# Mutations in a minibinder against a probable Bacteroidota thioesterase

The target was a probable thioesterase from Bacteroidota, possibly a single domain of it.

Target sequence: MKKSTYSFRVRYGETDKMGVVYHANYAQYLELGRTEWLRNIGFSYKWMEDNNIILPVINLNINYKKSAYYDDELCVVTKLKKLPTYRIEFYYEIRNNSGEILVTAETTLVFINNETKKLMKAPNYLLEKLKE

Starting binder: GGGGESSEEARRRLFLYALELNKLSKTDEEAIESLAELMAGDDDDEDKEDIKEIAKLIYKNAKENYEVVIKQQSDEMIDEVRKEVLQ

The predicted pose of the binder on its target:
């Protein structure tokens, strides 16, 4: 499956007194990568909002391997695990400038019809973008 | 239900469904099957296994995060969920 890379710099507010990234902030970094991955295939959260589709995260697994520090330049590598059905699953690596893997992670999101509040299949628009 | 629901509100609603069904069901398997039925739209039977796997995951995570799930809810959402589960 197609992968996407998104680079960013750790901000002061994301770190503790020792300059180490708070573990809870890694979920936000994963969201940045996932959003960029969707944008790169021509599909966006904005499109989903306009079409009454919501995409909540129902599962998050993060494996912490090495610390990141204030002002580090990091990248999140995001990959789709398999073709979506009622759920879309991503695998992530967060790496530093040296290429070291600091974090690996997985998320599961589900497609919800905002009108009925029920699960729905991934929209055909998304599936078509995945074929391009 | 009314208007738009955020992704965070949707997640909380699904988790609250799981917790309410846990209280009403004799077994975890019964609660999971009820959750899958509650979440399913008008889609056909060929998708029921995938929806059940989603229900299992939601159920597990909601139970593991019980206190957080309860604290994040409005009284209005709790009341609405209870009505839906008891239908």
């Amino acid at each position: 499956m197609k992968k996407s890379t998104y680079s960013f710099r750790v901000r002061y507010g994301e770190t503790d007194k020792m300059g180490v990234v708070y573990h809870a902030n890694y979920a936000q970094y994963l969201e940045l990568g996932r959003t960029e991955w969707l944008r790169n295939i021509g599909f966006s959260y904005k499109w989903m909002e306009d079409n009454n589709i919501i995409l909540p995260v129902i599962n998050l697994n993060i494996n912490y391997k090495k610390s990141a520090y204030y002002d580090d330049e990091l990248c999140v590598v995001t990959k789709l695990k398999k073709l979506p059905t009622y759920r879309i699953e991503f695998y992530y690596e967060i790496r530093n400038n040296s290429g070291e893997i600091l974090v690996t992670a997985e998320t599961t999101l589900v497609f919800i019809n905002n009108e009925t509040k029920k699960l729905m299949k991934a929209p055909n628009y998304l599936l078509e973008k995945l074929k391009e | 239900g009314g208007g738009g629901e955020s992704s965070e509100e949707a997640r909380r609603r699904l988790f609250l469904y799981a917790l309410e069904l846990n209280k009403l069901s004799k077994t975890d398997e019964e609660a999971i099957e009820s959750l899958a039925e509650l979440m399913a739209g008008d889609d056909d039977d060929e998708d029921k296994e995938d929806i059940k796997e989603i229900a299992k995951l939601i159920y597990k995570n909601a139970k593991e995060n019980y206190e957080v799930v309860i604290k994040q809810q409005s009284d209005e959402m709790i009341d609405e969920v209870r009505k839906e589960v008891l239908q």

All structures and changes in binding described here were predicted by computation, and none was measured.

## Candidate 1

Glu5Phe, Phe15Tyr and Ile54Trp made the binder far less likely to bind, by the model, than the starting design, which remained the reference. The candidate could not be placed reliably on the target, so its contacts were unknown. Binder Ile54 had nestled among target Tyr86, Arg87, Val110 and Leu119, where tryptophan may have been too bulky, although no mutation was isolated.

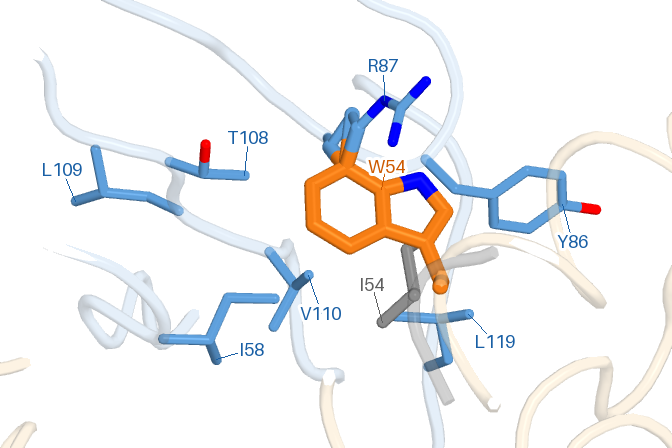
Ile54Trp near target Tyr86, Arg87, Val110 and Leu119, with the old side chain gray, the new one orange and target residues blue. In every panel, a dashed line is a polar contact in that particular model; the text follows the consensus of the predictions, so the two can differ.

## Candidate 2

With Ser7Phe and Ala40Asn, the model rated binding less likely. In helix 1, the new phenylalanine lay against target Tyr45, Ile54 and Leu55, whereas serine had met Pro56. Loop residue Asn40 lost alanine's marginal contact with target Lys118. The broader hydrophobic contact brought no net benefit, for reasons the contacts left unclear.

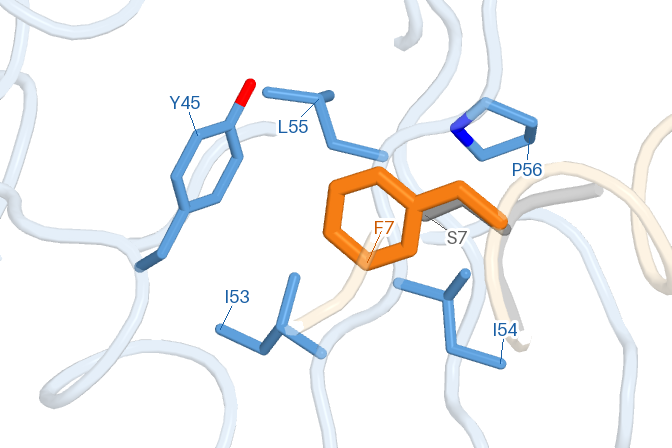
Ser7Phe beside target Tyr45, Ile54, Leu55 and Pro56.

## Candidate 3

Asp47Phe and Leu57Gln lowered the predicted likelihood of binding. Phe47, in a binder loop, still touched target Tyr86 and Lys121 but could form neither aspartate's hydrogen bond to the first nor its salt bridge to the second. In helix 3, Gln57 retained target Ile58 and Asn59 but lost Thr108. Either exchange of polar and nonpolar character could have been costly.

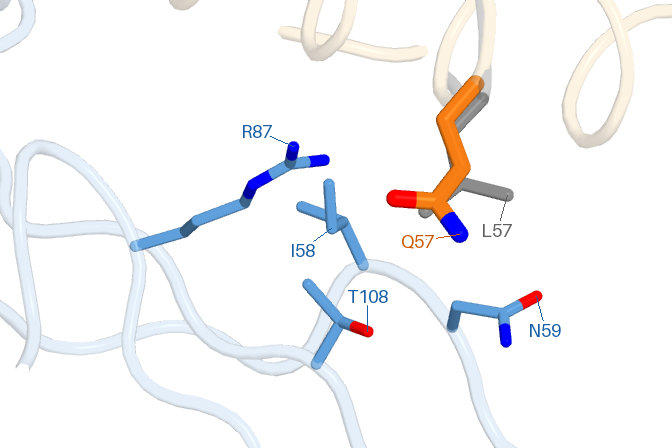
Leu57Gln near target Ile58, Asn59 and Thr108.

## Candidate 4

The candidate carrying Asp50Trp and Ile51Tyr, both in helix 3, was less likely to bind in the model. Trp50 leaned on target Tyr86, giving up a hydrogen bond to Thr85 and a salt bridge to Arg87. Tyr51 kept isoleucine's partners, target Tyr86 and Leu119. Elsewhere, binder Arg11 gained a hydrogen bond to the target Val57 backbone, and binder Ser7 left target Pro56. Losing the acid was a plausible cause.

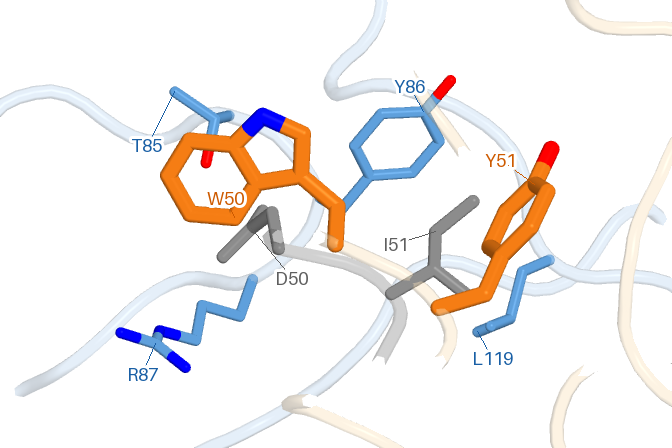
Asp50Trp and Ile51Tyr with target Thr85, Tyr86, Arg87 and Leu119.

## Candidate 5

Ser6Gly, Arg11Tyr and Arg13Leu left binding much less likely, according to the model. Position 6 still grazed target Ile54, and position 11 still rested on target Val57. Leu13, however, lost arginine's contact with target Lys117, including a backbone hydrogen bond that a leucine side chain cannot donate. Binder Ser7 also lost target Pro56. These losses may have loosened helix 1.

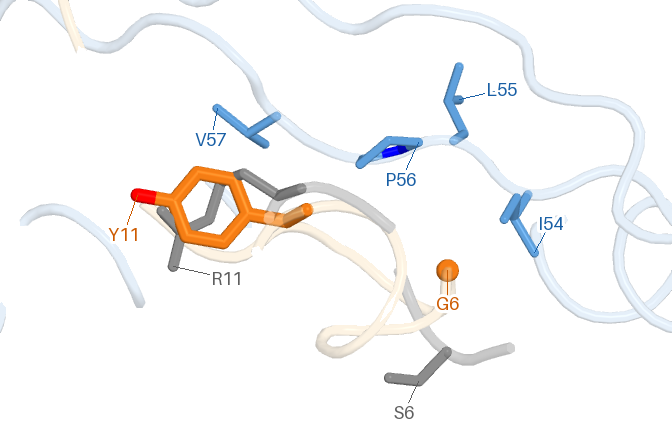
Arg11Tyr and Ser6Gly beside target Ile54, Pro56 and Val57.

## Candidate 6

After Ala10Ile and Leu57Ala, the binder was predicted to be less likely to bind. Ile10, in helix 1, kept target Ile54 but traded Pro56 for Ile112. Ala57 only brushed target Ile58, apparently too short to cover the strand surface that leucine had occupied. Binder Asp50 also lost its bonds to target Thr85 and Arg87.

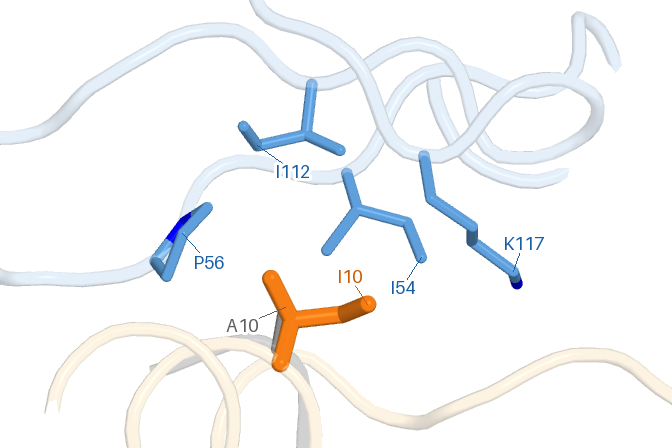
Ala10Ile among target Ile54, Pro56 and Ile112.

## Candidate 7

A large drop in the modelled likelihood of binding followed Ser7Phe, Phe15Leu and Asn61Leu. Phe7 spread from target Pro56 onto Tyr45, Ile54 and Leu55, but the smaller Leu15 no longer reached target Ile58. Leu61 touched target Asn59 without asparagine's hydrogen bonds to that residue and the Ile58 backbone. Binder Asp50 gained a hydrogen bond to the target Tyr86 backbone. Weaker coverage around target Ile58 may have outweighed the gains.

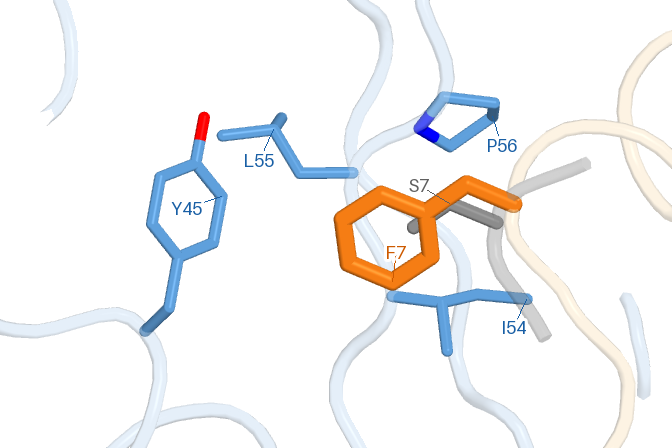
Ser7Phe with target Tyr45, Ile54, Leu55 and Pro56.

## Candidate 8

Gly41Leu and Asp43Trp left the binder about as likely to bind, by the model, and were not kept. In the loop after helix 2, Leu41 settled against target Thr116 and Lys118, where glycine had skimmed Lys118 and Leu119. Trp43 made only a glancing new contact with target Tyr86. Binder Ile51 lost target Leu119, possibly offsetting the additions.

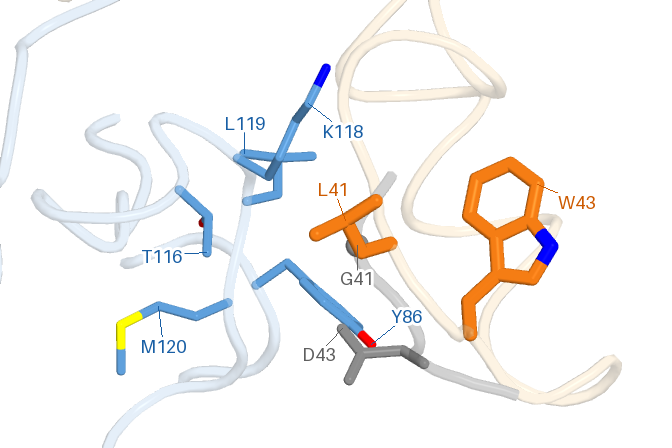
Gly41Leu and Asp43Trp near target Tyr86, Thr116, Lys118 and Leu119.

## Candidate 9

The model judged the combination of Ser7Met, Met39Glu and Ile51Val far less likely to bind. Met7 covered target Tyr45 and Ile54 through Pro56. Glu39, in helix 2, preserved the backbone hydrogen bond and contact with target Leu119, but placed a charge beside that nonpolar side chain. The shorter Val51 kept target Tyr86 and lost Leu119. Poorer hydrophobic enclosure of Leu119 was one possible explanation. Nearby, binder Asp47 lost its hydrogen bond to target Tyr86, while binder Asp50 gained one to that residue's backbone.

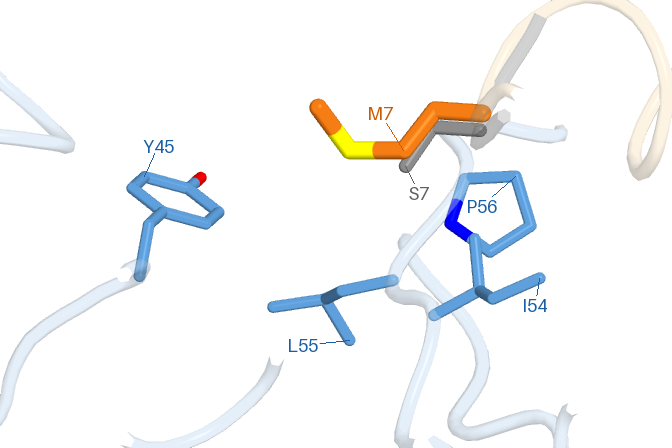
Ser7Met alongside target Tyr45, Ile54, Leu55 and Pro56.

## Candidate 10

Glu5Gln, Arg13Trp and Leu57Asn made binding much less likely in the prediction. Gln5, in the N-terminal loop, lost contact with target Ile54, Asn114 and Lys117, and Trp13 also lost Lys117. Asn57 retained target Ile58 but not Asn59 or Thr108. The result was consistent with the earlier replacements of binder Arg13 and Leu57, without separating their effects.

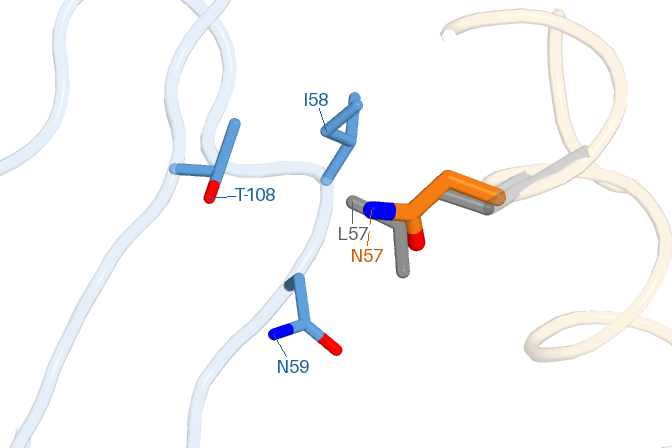
Leu57Asn near target Ile58, Asn59 and Thr108.

## Candidate 11

With Arg11Gln, Gly41Pro and Asp50Glu, the binder was more likely to bind, by the model, and became the reference. Gln11 hydrogen-bonded to the backbone of target Val57, which arginine had simply rested against. Pro41 turned a faint loop contact into packing against target Tyr86 and Leu119, and may have stiffened the loop. Glu50 kept the bonds to target Thr85 and Arg87 while adding contact with Thr85 and Tyr86 and a hydrogen bond to the Tyr86 backbone, plausibly through its longer reach. Binder Ser7 slipped away from target Pro56. The gain could not be assigned to any single mutation.

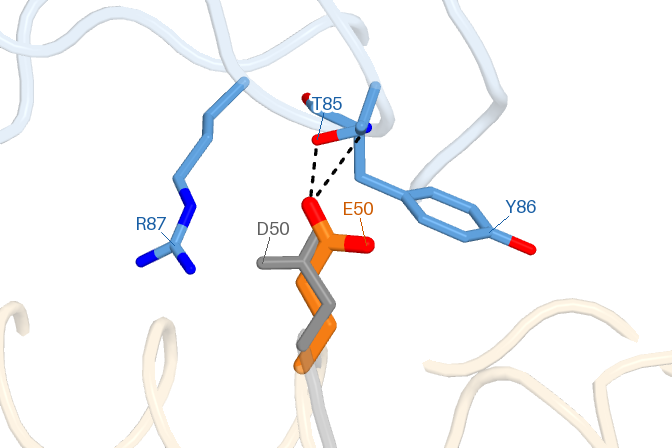
Asp50Glu with target Thr85, Tyr86 and Arg87.

## Candidate 12

Against the new reference, Gly2Asp and Glu5Leu made no appreciable difference to the predicted likelihood of binding and were discarded. Position 2 stayed off the interface. Leu5 replaced a salt bridge to target Lys117 with nonpolar contact, and its backbone hydrogen-bonded to target Asn114. Binder Arg13 stopped resting against Lys117. The charge at position 5 appeared dispensable.

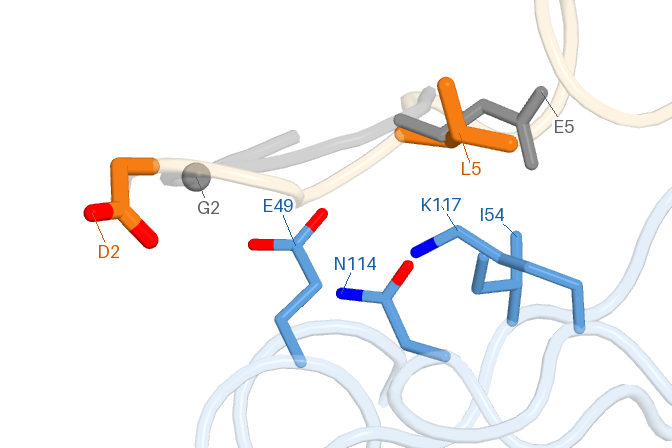
Glu5Leu and Gly2Asp with target Ile54, Asn114 and Lys117.

## Candidate 13

Binding was about equally likely in the model after Ser7Ile and Glu37Asp, so the reference stood. Ile7 made firmer contact with target Pro56, where serine had only skimmed Ile54, Leu55 and Pro56. Asp37, in helix 2, lost a faint contact with target Lys118. Both changes seemed peripheral.

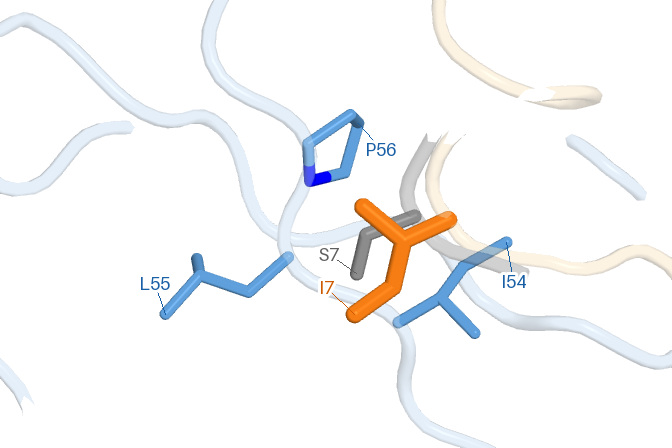
Ser7Ile beside target Ile54, Leu55 and Pro56.

## Candidate 14

Gly2Ser, Glu5Ser and Asn61Tyr left the modelled chance of binding essentially level and were not retained. Ser2 made no lasting contact, Ser5 lost the salt bridge to target Lys117, and binder Arg13 no longer lay against that lysine. Tyr61 exchanged hydrogen bonds to target Ile58 and Asn59 for packing against Asn59. Those bonds were apparently replaceable, so their loss alone was unlikely to explain candidate 7.

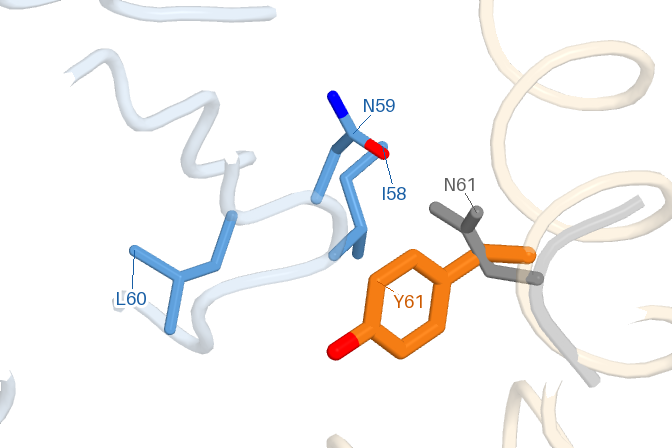
Asn61Tyr near target Ile58, Asn59 and Leu60.

## Candidate 15

Gln73Ala and Ile78Leu raised the likelihood of binding, by the model, and this candidate became the reference. Neither position 73, in a loop, nor position 78, in helix 4, had a persistent target contact before or after. Contacts therefore did not explain the gain, and an effect on the binder's own fold remained conjecture.

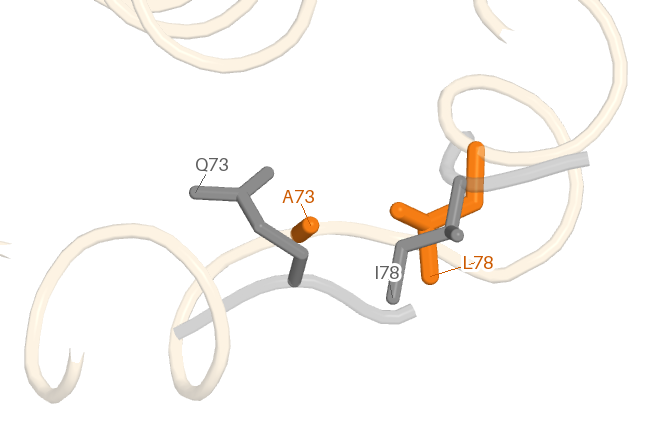
Gln73Ala and Ile78Leu, with no target residue close enough to be drawn.

## Candidate 16

The model found the binder about as likely to bind with Glu5Leu, Ser34Ala and Asp44Ala, and the reference was unchanged. Leu5 kept the backbone hydrogen bond to target Asn114 and shifted from Ile54 to Lys117. Ala34 remained off the interface, Ala44 newly grazed target Tyr86, and binder Gln11 added contact with target Val57. Position 5 again seemed tolerant of leucine.

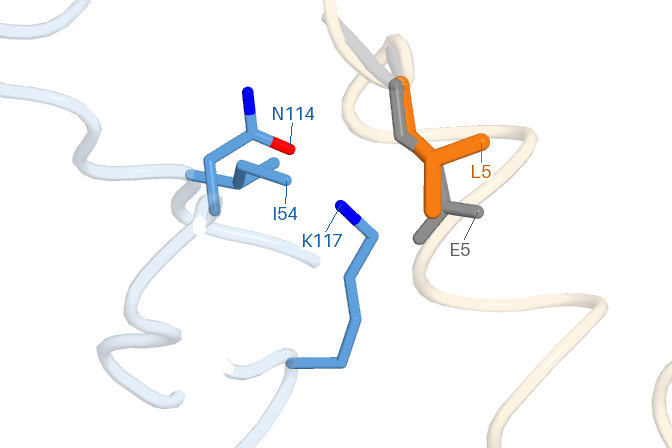
Glu5Leu near target Ile54, Asn114 and Lys117.

## Candidate 17

Ser7Ala, Asn22Ala and Asp42Pro produced no clear change in the predicted likelihood of binding and were not adopted. Like serine, Ala7 only brushed target Ile54, Leu55 and Pro56. Positions 22 and 42 remained without stable target contacts. Binder Glu5 regained its salt bridge to target Lys117, with no evident net benefit.

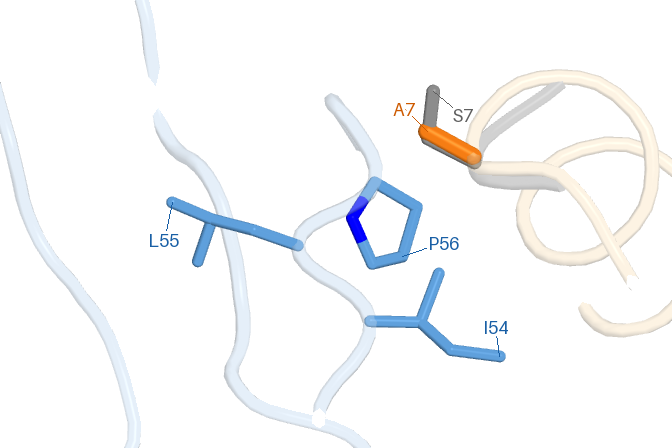
Ser7Ala beside target Ile54, Leu55 and Pro56.

## Final design

Candidate 15 was the best overall, carrying Arg11Gln, Gly41Pro, Asp50Glu, Gln73Ala and Ile78Leu. By the model, it was far more likely to bind than the starting design, and its interface was predicted with confidence.

Final binder: GGGGESSEEAQRRLFLYALELNKLSKTDEEAIESLAELMAPDDDDEDKEEIKEIAKLIYKNAKENYEVVIKQASDEMLDEVRKEVLQ

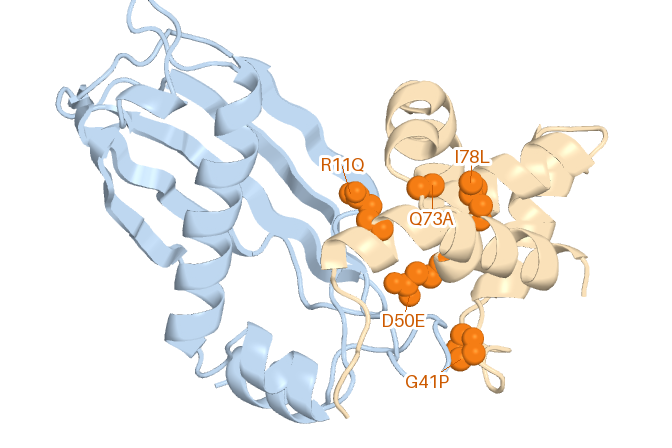
The final complex, with the target pale blue, the binder pale orange and side chains that differ from the start as orange spheres.

## What the predictions favored

Because mutations were always combined, preferences at single positions remained inferences. The predictions favored nonpolar cover for two target regions. Binder Met39, Pro41, Ile51 and Ile54 gathered around target Leu119, with the last three also meeting Tyr86. Binder Phe15, Leu57 and Ile58 covered target Ile58, while binder Ala10 fitted against target Ile54 and Pro56.

Acidic side chains were favored along the edge, with binder Asp47 facing target Tyr86 and Lys121, and binder Glu50 and Glu53 facing target Arg87. Hydrogen bonds from binder Gln11, Leu38 and Met39 secured target Val57, Lys118 and Leu119, respectively. Binder positions 5 and 61 tolerated some substitution, as did position 7 with alanine or isoleucine.

The predictions argued against shorter or polar residues at binder position 57, aromatics at 47 and 50, a charge at 39, phenylalanine or methionine at 7, and replacement of binder Ala10, Arg13, Phe15, Ile51 or Ile54 with the residues tried. Overall, they favored close-fitting hydrophobic side chains bordered by well-placed acids and hydrogen bonds over added bulk.